Engineer: What is the target?

Analyst: The bifunctional oligoribonuclease and PAP phosphatase NrnA from Sphingobacteriaceae, possibly just one domain of it. All structures and binding effects here are computed predictions, not measurements.

Engineer: The target sequence is MLKSEELKELLAEPKRIVITTHYKPDGDALGSSLGLYFWLTAKGHQVNLIVPSDFPAFLDWLPGLENVQIYTQDIDLHDQQIDAAELIFCLDFNGLARIHEMGEPIRQAKAIKCMIDHHLDPEGFEDYAFWDSSAAATAQLIYRFLVHEMQDPDHISADMATCLYTGIMTDTGSFRFRSTTAEIHRIIGITH

The starting binder, a 63-residue minibinder, is NSEILFALLRARLNLGVSQFLYRLEEGGGPSPEEDREFREFMEEMSENYPDAYEAFMREWRRR

Predicted structure:
């Protein structure tokens, strides 16, 4: 199992990277994936964000959504991207069955598999894990991964913050419209 | 960081409005209480964060 310092060293040079998340991605899945996407691309990596299926229309406003690729829309291309990847980030799931048809290409890929998740009983496909079952959302774990494990607290852009906030917000159940000032300051506190 | 705060305020508006409109299309629309809460939310944002509110409204109208 890789340590965070070894992963940090690998990411010090441009890499071909795939990010994926579970079937029928929700706000946490997309928010965490896009947040990481922005950070990795800002570091100079060649990143392909590939998801197993379509997602709810109320998420269509997210920054960077144009970079999200749906696996079933060009399987041959996406299999090639997965096969060429040097690292694959698996976000918000703990077993390859959760990504349906993408599971087998990812299992067969030679890429280092990096899991960031909060679900119980991980399958064990990963070479690196950042896991905490007490976390409210994977987007919260992405923030902690970047700040604490990658030791890069000063590179959270507005786009990254927007995506991570969306993930945290949708998982903490907030269709409630009260106390918006207090809610935003609470979320800022969680992301720091 | 005021840039981050500004981005989060606009994100909250996008999420709130998009979820409310999604609710209108599904399951018979919002209850009177949900509708009232949404209106209060929009009023709070416009009163407390006018710059973020106006930026959101400009962006939304372009859709």
């Amino acid at each position: 199992m890789l340590k965070s310092e070894e992963l940090k060293e690998l990411l010090a040079e441009p890499k071909r990277i795939v990010i994926t998340t579970h079937y029928k991605p929700d706000g946490d899945a997309l928010g965490s994936s896009l947040g990481l996407y922005f950070w990795l691309t800002a570091k100079g990596h060649q990143v392909n964000l590939i998801v197993p299926s379509d997602f709810p229309a109320f998420l269509d406003w997210l920054p960077g959504l144009e970079n999200v690729q749906i696996y079933t829309q060009d399987i041959d291309l996406h299999d090639q991207q997965i096969d060429a990847a040097e690292l694959i980030f698996c976000l918000d799931f703990n077993g390859l069955a959760r990504i349906h048809e993408m599971g087998e290409p990812i299992r067969q890929a030679k890429a280092i598999k990096c899991m960031i998740d909060h679900h119980l009983d991980p399958e064990g496909f990963e070479d690196y894990a950042f896991w905490d079952s007490s976390a409210a959302a994977t987007a919260q774990l992405i923030y902690r991964f970047l700040v604490h494990e990658m030791q890069d607290p000063d590179h959270i852009s507005a786009d990254m913050a927007t995506c991570l906030y969306t993930g945290i917000m949708t998982d903490t159940g907030s269709f409630r419209f009260r106390s918006t000032t207090a809610e935003i300051h609470r979320i800022i506190g969680i992301t720091h | 960081n005021s840039e981050i705060l500004f981005a989060l305020l606009r994100a909250r508006l996008n999420l709130g409005v998009s979820q409310f409109l999604y609710r209108l299309e599904e399951g018979g629309g919002p209850s009177p209480e949900e509708d009232r809460e949404f209106r209060e939310f929009m009023e709070e944002m416009s009163e407390n964060y006018p710059d973020a509110y106006e930026a959101f409204m400009r962006e939304w109208r372009r859709r």

Where does it sit?

Analyst: On a largely helical surface. Its first helix lies across the target's Phe58, Trp61, Tyr165, Met169 and Ile184, and its second meets the target's Phe177, Thr180 and Thr181.

Engineer: Binder Phe41, in the second helix, rests on target Phe177 and Thr180. What does Phe41Tyr do to affinity?

Analyst: It lowers predicted affinity. Tyrosine keeps both partners, so the contacts don't explain the loss. Its hydroxyl may be awkward to accommodate.

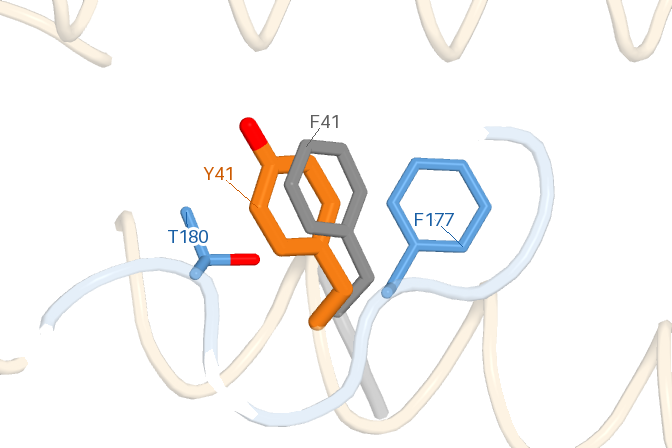
Phe41Tyr beside target Phe177 and Thr180, with the old side chain gray, the new one orange and target residues blue. Here and below, any dashes link polar atoms that lie close in one sampled model; the text follows the consensus of the predictions, so the two can differ.

Engineer: The binder's C-terminal Arg63 lies against target Trp61. Tell me whether Arg63Met improves affinity.

Analyst: No, predicted affinity drops. Methionine finds no lasting contact. Arginine's flat, charged tip may suit the tryptophan ring better.

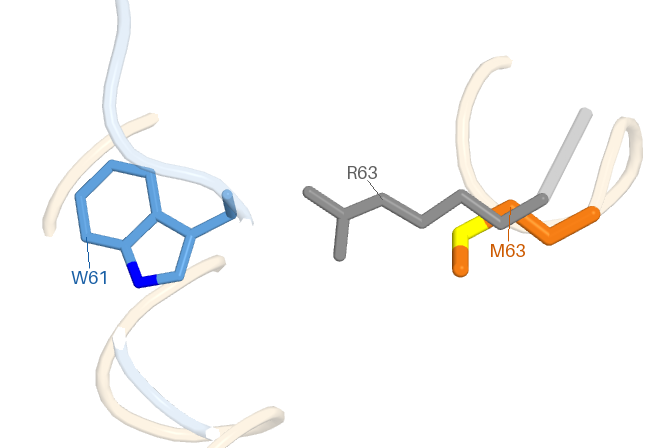
Arg63Met near target Trp61.

Engineer: Binder Leu8, in the first helix, touches target Ala161, Tyr165 and Ile188. Does the Leu8Ile variant hold on more tightly?

Analyst: Seemingly yes, in the model. Ile8 gives up Ala161, keeps the other two and adds target Met169, Ile184 and Ile187, while neighboring contacts rearrange. Branching nearer the backbone probably fits this hydrophobic patch better. This becomes the working design.

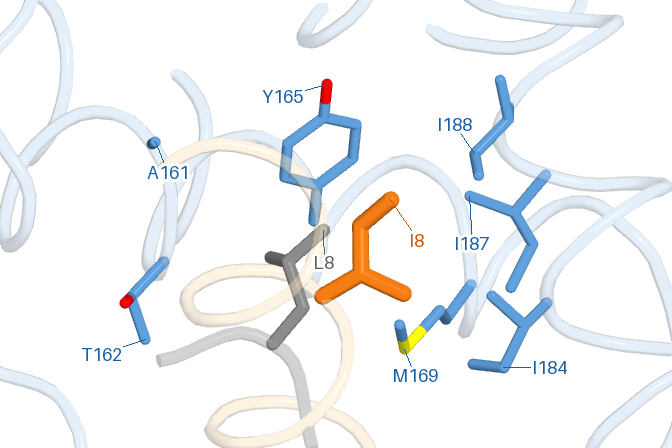
Leu8Ile among target Ala161, Tyr165, Met169, Ile184, Ile187 and Ile188.

Engineer: Binder Ala11 now touches target Tyr165 and Met169, Phe41 touches Phe177, and Glu44 meets Ser179 and hydrogen-bonds to Thr180's backbone. What do Ala11Pro, Phe41Glu and Glu44Thr do together?

Analyst: They sharply lower predicted affinity, leaving no reliable placement for the binder. Proline could disrupt the first helix, and glutamate puts charge against an aromatic ring, but the effects can't be separated.

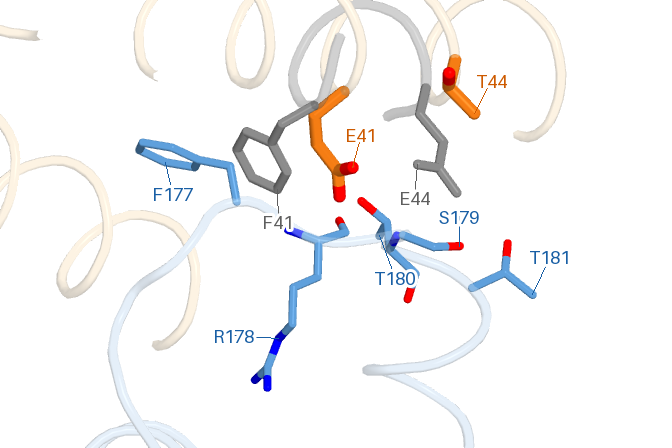
Phe41Glu and Glu44Thr overlaid on the working design's pose, near target Phe177, Ser179 and Thr180.

Engineer: Binder Gly16, in the first helix, just grazes target Phe177. Does Gly16Gln improve affinity?

Analyst: No, predicted affinity is steady. Glutamine brushes target Phe175 and Arg176. Binder Leu5 and Arg12 gain contacts while Tyr22, Phe38 and Phe41 lose theirs, perhaps an even trade. The mutation isn't kept here.

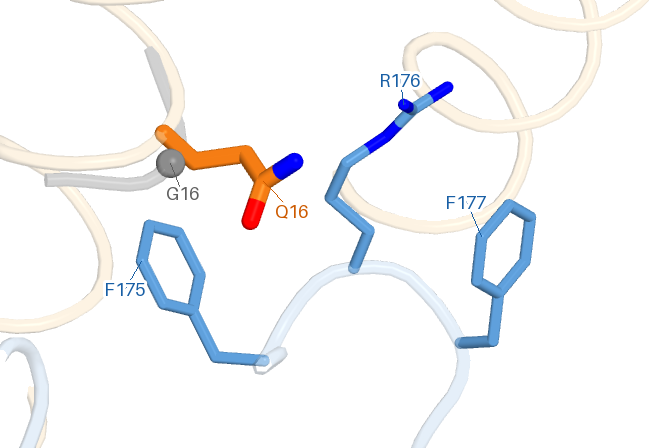
Gly16Gln near target Phe175, Arg176 and Phe177.

Engineer: Binder Glu40, in the second helix, has no stable target contact. Does the Glu40Ala variant grip more tightly?

Analyst: Seemingly not; its modelled grip stays similar. Alanine makes no contact either, which probably explains the indifference. Glu40 stays.

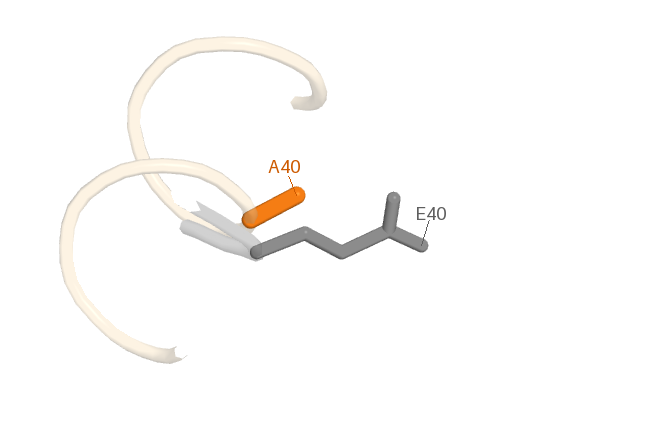
Glu40Ala, with no target residue close enough to draw.

Engineer: Asn1, at the binder's N-terminus, also lacks a regular partner. What does Asn1Ser do?

Analyst: Nothing meaningful to predicted affinity. Serine stays free of the target too, and binder Ile8 loses target Ile187 without evident cost. Asn1 stays.

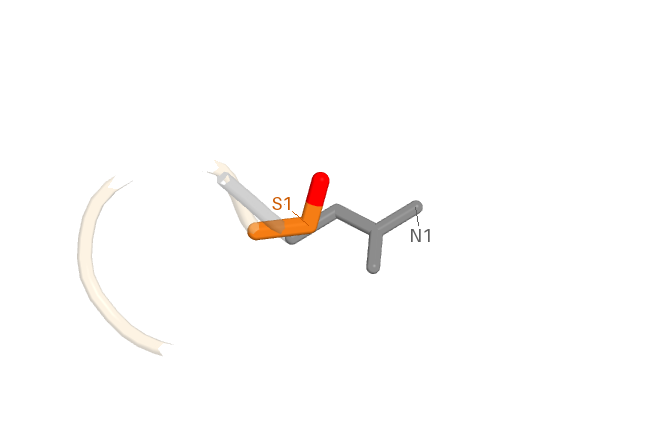
Asn1Ser, with no target residue nearby to draw.

Engineer: Binder Gln19, in the first helix, touches target Phe58 and Phe175. Glu37, in the second, forms a salt bridge with target Arg176 and, like Phe41, touches Phe177. Tell me whether Gln19Arg, Glu37Ile and Phe41Tyr together improve affinity.

Analyst: No, predicted affinity plunges, and the binder's position becomes uncertain. Tyr41 was unfavorable alone in the starting design. Removing the salt bridge and adding positive charge near Arg176 may compound that.

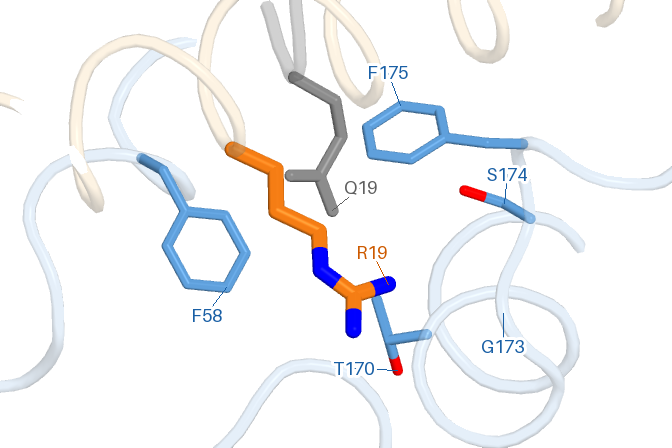
Gln19Arg near target Phe58, Thr170 and Phe175.

Engineer: Binder Arg10, in the first helix, forms a salt bridge with target Asp159 and leans on Thr162. Does the Arg10Gln variant hold on more tightly?

Analyst: Seemingly not; its predicted grip loosens. Glutamine keeps neither contact, and binder Ala7, Ile8 and Arg63 each lose one. Being shorter and neutral, it probably can't replace the charge pairing.

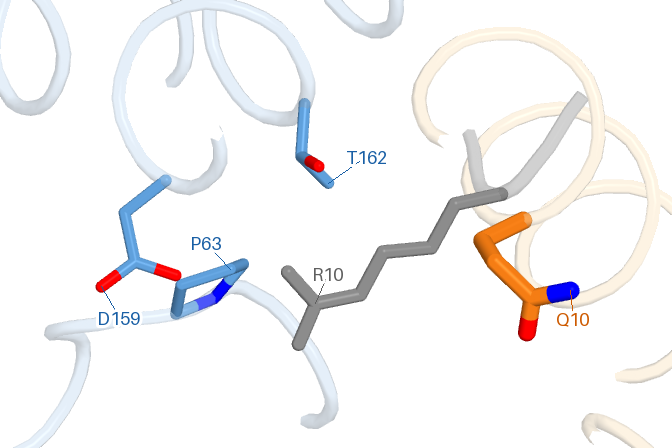
Arg10Gln near target Asp159 and Thr162.

Engineer: One turn along, binder Asn14 sits against target Trp61. What does Asn14Ser do?

Analyst: It lowers predicted affinity. Serine still reaches Trp61, but binder Ala7, Arg10 and Ala11 each lose a contact. The smaller side chain may support the helix's seating less well.

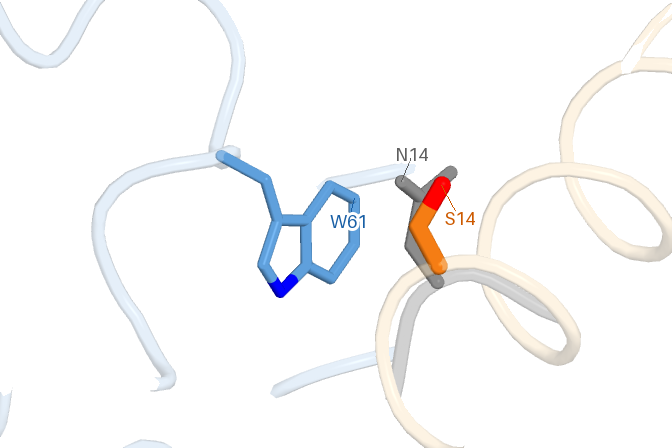
Asn14Ser beside target Trp61.

Engineer: Back to binder Gln19, against target Phe58 and Phe175. Does Gln19Trp improve affinity?

Analyst: No, computed affinity holds steady. Tryptophan keeps both partners and adds target Phe177. Binder Arg12 gains a hydrogen bond to Phe175's backbone, while Arg63 leaves Trp61. The ring apparently fits without net benefit, and isn't kept.

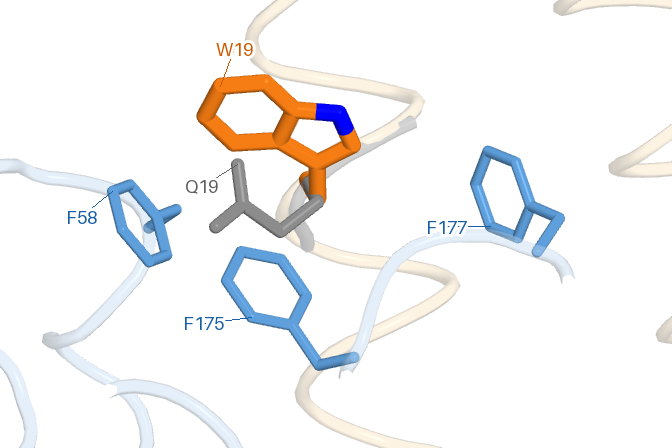
Gln19Trp among target Phe58, Phe175 and Phe177.

Engineer: Binder Ile8 sits in its hydrophobic patch, Ala11 touches target Tyr165 and Met169, and Leu15 contacts target Phe58, Trp61, Thr166, Met169 and Thr170. Does a variant with Ile8Glu, Ala11Gly and Leu15Ala grip more tightly?

Analyst: Seemingly not; its predicted grip is far looser, with no dependable binding position. Buried charge, a more flexible helix and lost nonpolar bulk are all plausible causes, though none is isolated.

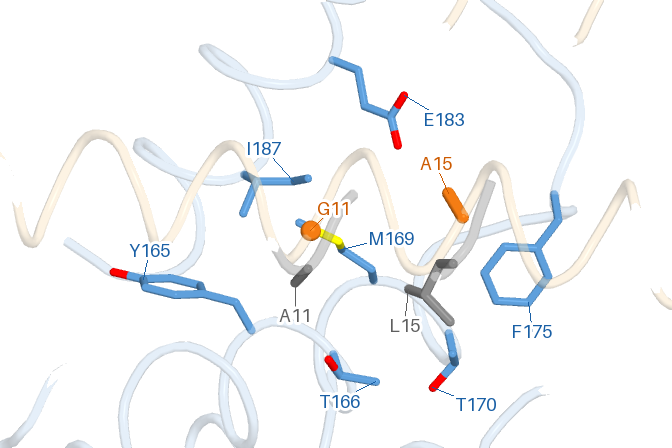
Leu15Ala and Ala11Gly overlaid on the working design's pose, near target Tyr165, Thr166, Met169 and Thr170.

Engineer: Binder Gly16 grazes target Phe177, Gln19 touches Phe58 and Phe175, and Ser46, in the second helix, has no steady partner. What do Gly16Gln, Gln19Met and Ser46Arg do together?

Analyst: They raise predicted affinity greatly, making this candidate the working design. Gln16 brushes target Phe175 and Arg176, Met19 rests on Phe58, and Arg46 makes no lasting contact. Binder Arg12 gains hydrogen bonds to target Thr180 and Arg178's backbone, and Leu5 reaches Ile184. Meanwhile, binder Phe38 and Phe41 leave Phe177, and Ile4 leaves Tyr165.

Flexible, nonpolar methionine may suit Phe58, and Arg12 may anchor better. Gly16Gln alone was neutral, but no single mutation can take the credit.

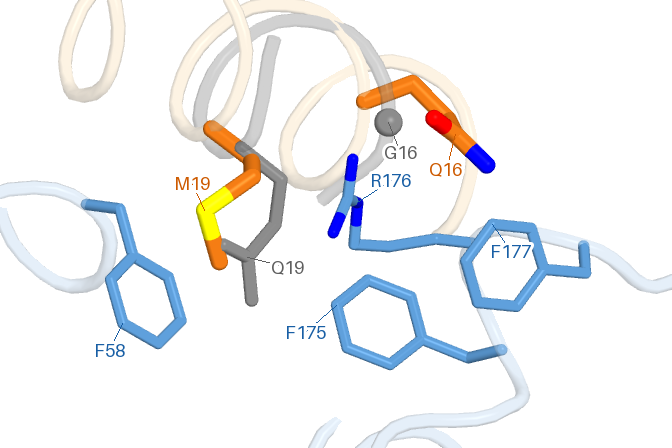
Gln19Met and Gly16Gln near target Phe58, Phe175, Arg176 and Phe177.

Engineer: In the first helix, binder Leu9 touches target Ile184, and Arg23 lies near the like-charged target Arg176. Arg12 contacts target Met169 and hydrogen-bonds to Thr180 and the backbones of Phe175 and Arg178. Tell me whether Leu9Arg, Arg12Ser and Arg23Lys improve affinity.

Analyst: No, predicted affinity drops, and the binder shifts. Arg9 and Lys23 have no stable partners, and Ser12 hydrogen-bonds to target Tyr165 instead. Losing arginine's reach and leucine's packing probably outweighs any relief from repulsion, though their shares are unknown.

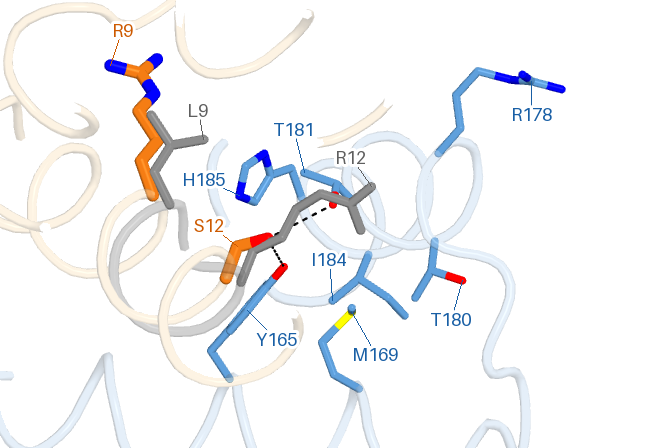
Arg12Ser and Leu9Arg near target Tyr165, Met169, Arg178, Thr180 and Ile184.

Engineer: Binder Tyr22, in the first helix, skims target Ala57 and Phe58. Glu33 and Asn48, in the second, have no regular contacts. Does a variant with Tyr22His, Glu33Gln and Asn48Arg hold on more tightly?

Analyst: Seemingly not; its modelled grip loosens greatly. His22 meets target Phe58, Arg48 reaches target His185, and Gln33 stays free. The binder shifts, pulling its Leu5 and Ala7 off their partners. That displacement may be the cost, but the contacts don't reveal which mutation drives it.

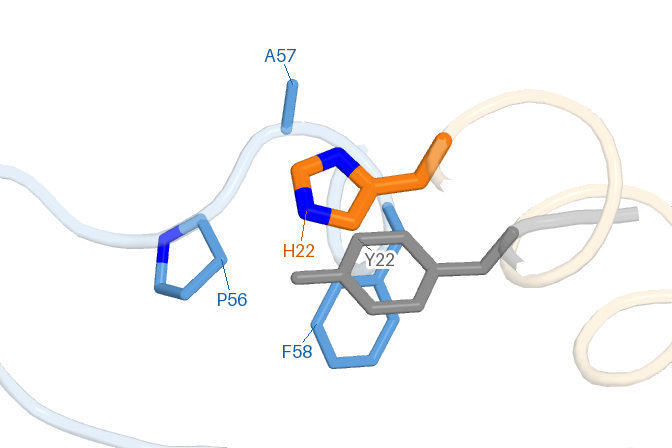
Tyr22His near target Pro56, Ala57 and Phe58.

Engineer: Which design comes out best?

Analyst: The one carrying Leu8Ile, Gly16Gln, Gln19Met and Ser46Arg. It is predicted to bind far better than the start, with a confidently modelled interface. Its sequence is NSEILFAILRARLNLQVSMFLYRLEEGGGPSPEEDREFREFMEEMRENYPDAYEAFMREWRRR

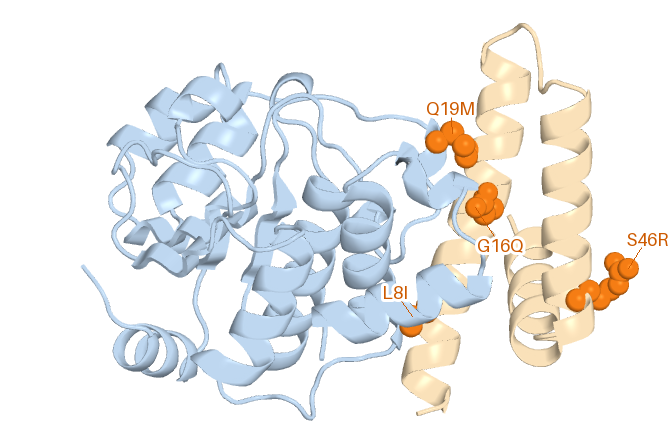
The final complex, with the target pale blue, the binder pale orange and side chains that differ from the start as orange spheres.

Engineer: What does this target want from a binder?

Analyst: The predictions favor an intact first helix with a nonpolar face: isoleucine at 8 in the patch around target Tyr165, leucines at 5 and 9 against Ile184, alanine at 11 against Met169, and leucine at 15 against Phe58 and Trp61. Around that face, they favor binder Arg10 for target Asp159, Arg12 for hydrogen bonds around Phe175 to Thr180, and Asn14 and Arg63 for Trp61. Met19 is supported only in combination with Gln16 and Arg46, while binder positions 1 and 40 appear tolerant.

They disfavor tyrosine at 41 and shorter side chains at 10 and 14. Combined mutations also argue against placing charge, proline or glycine in the nonpolar face, or removing Arg12. Extra contacts alone, as with Trp19, need not raise predicted affinity.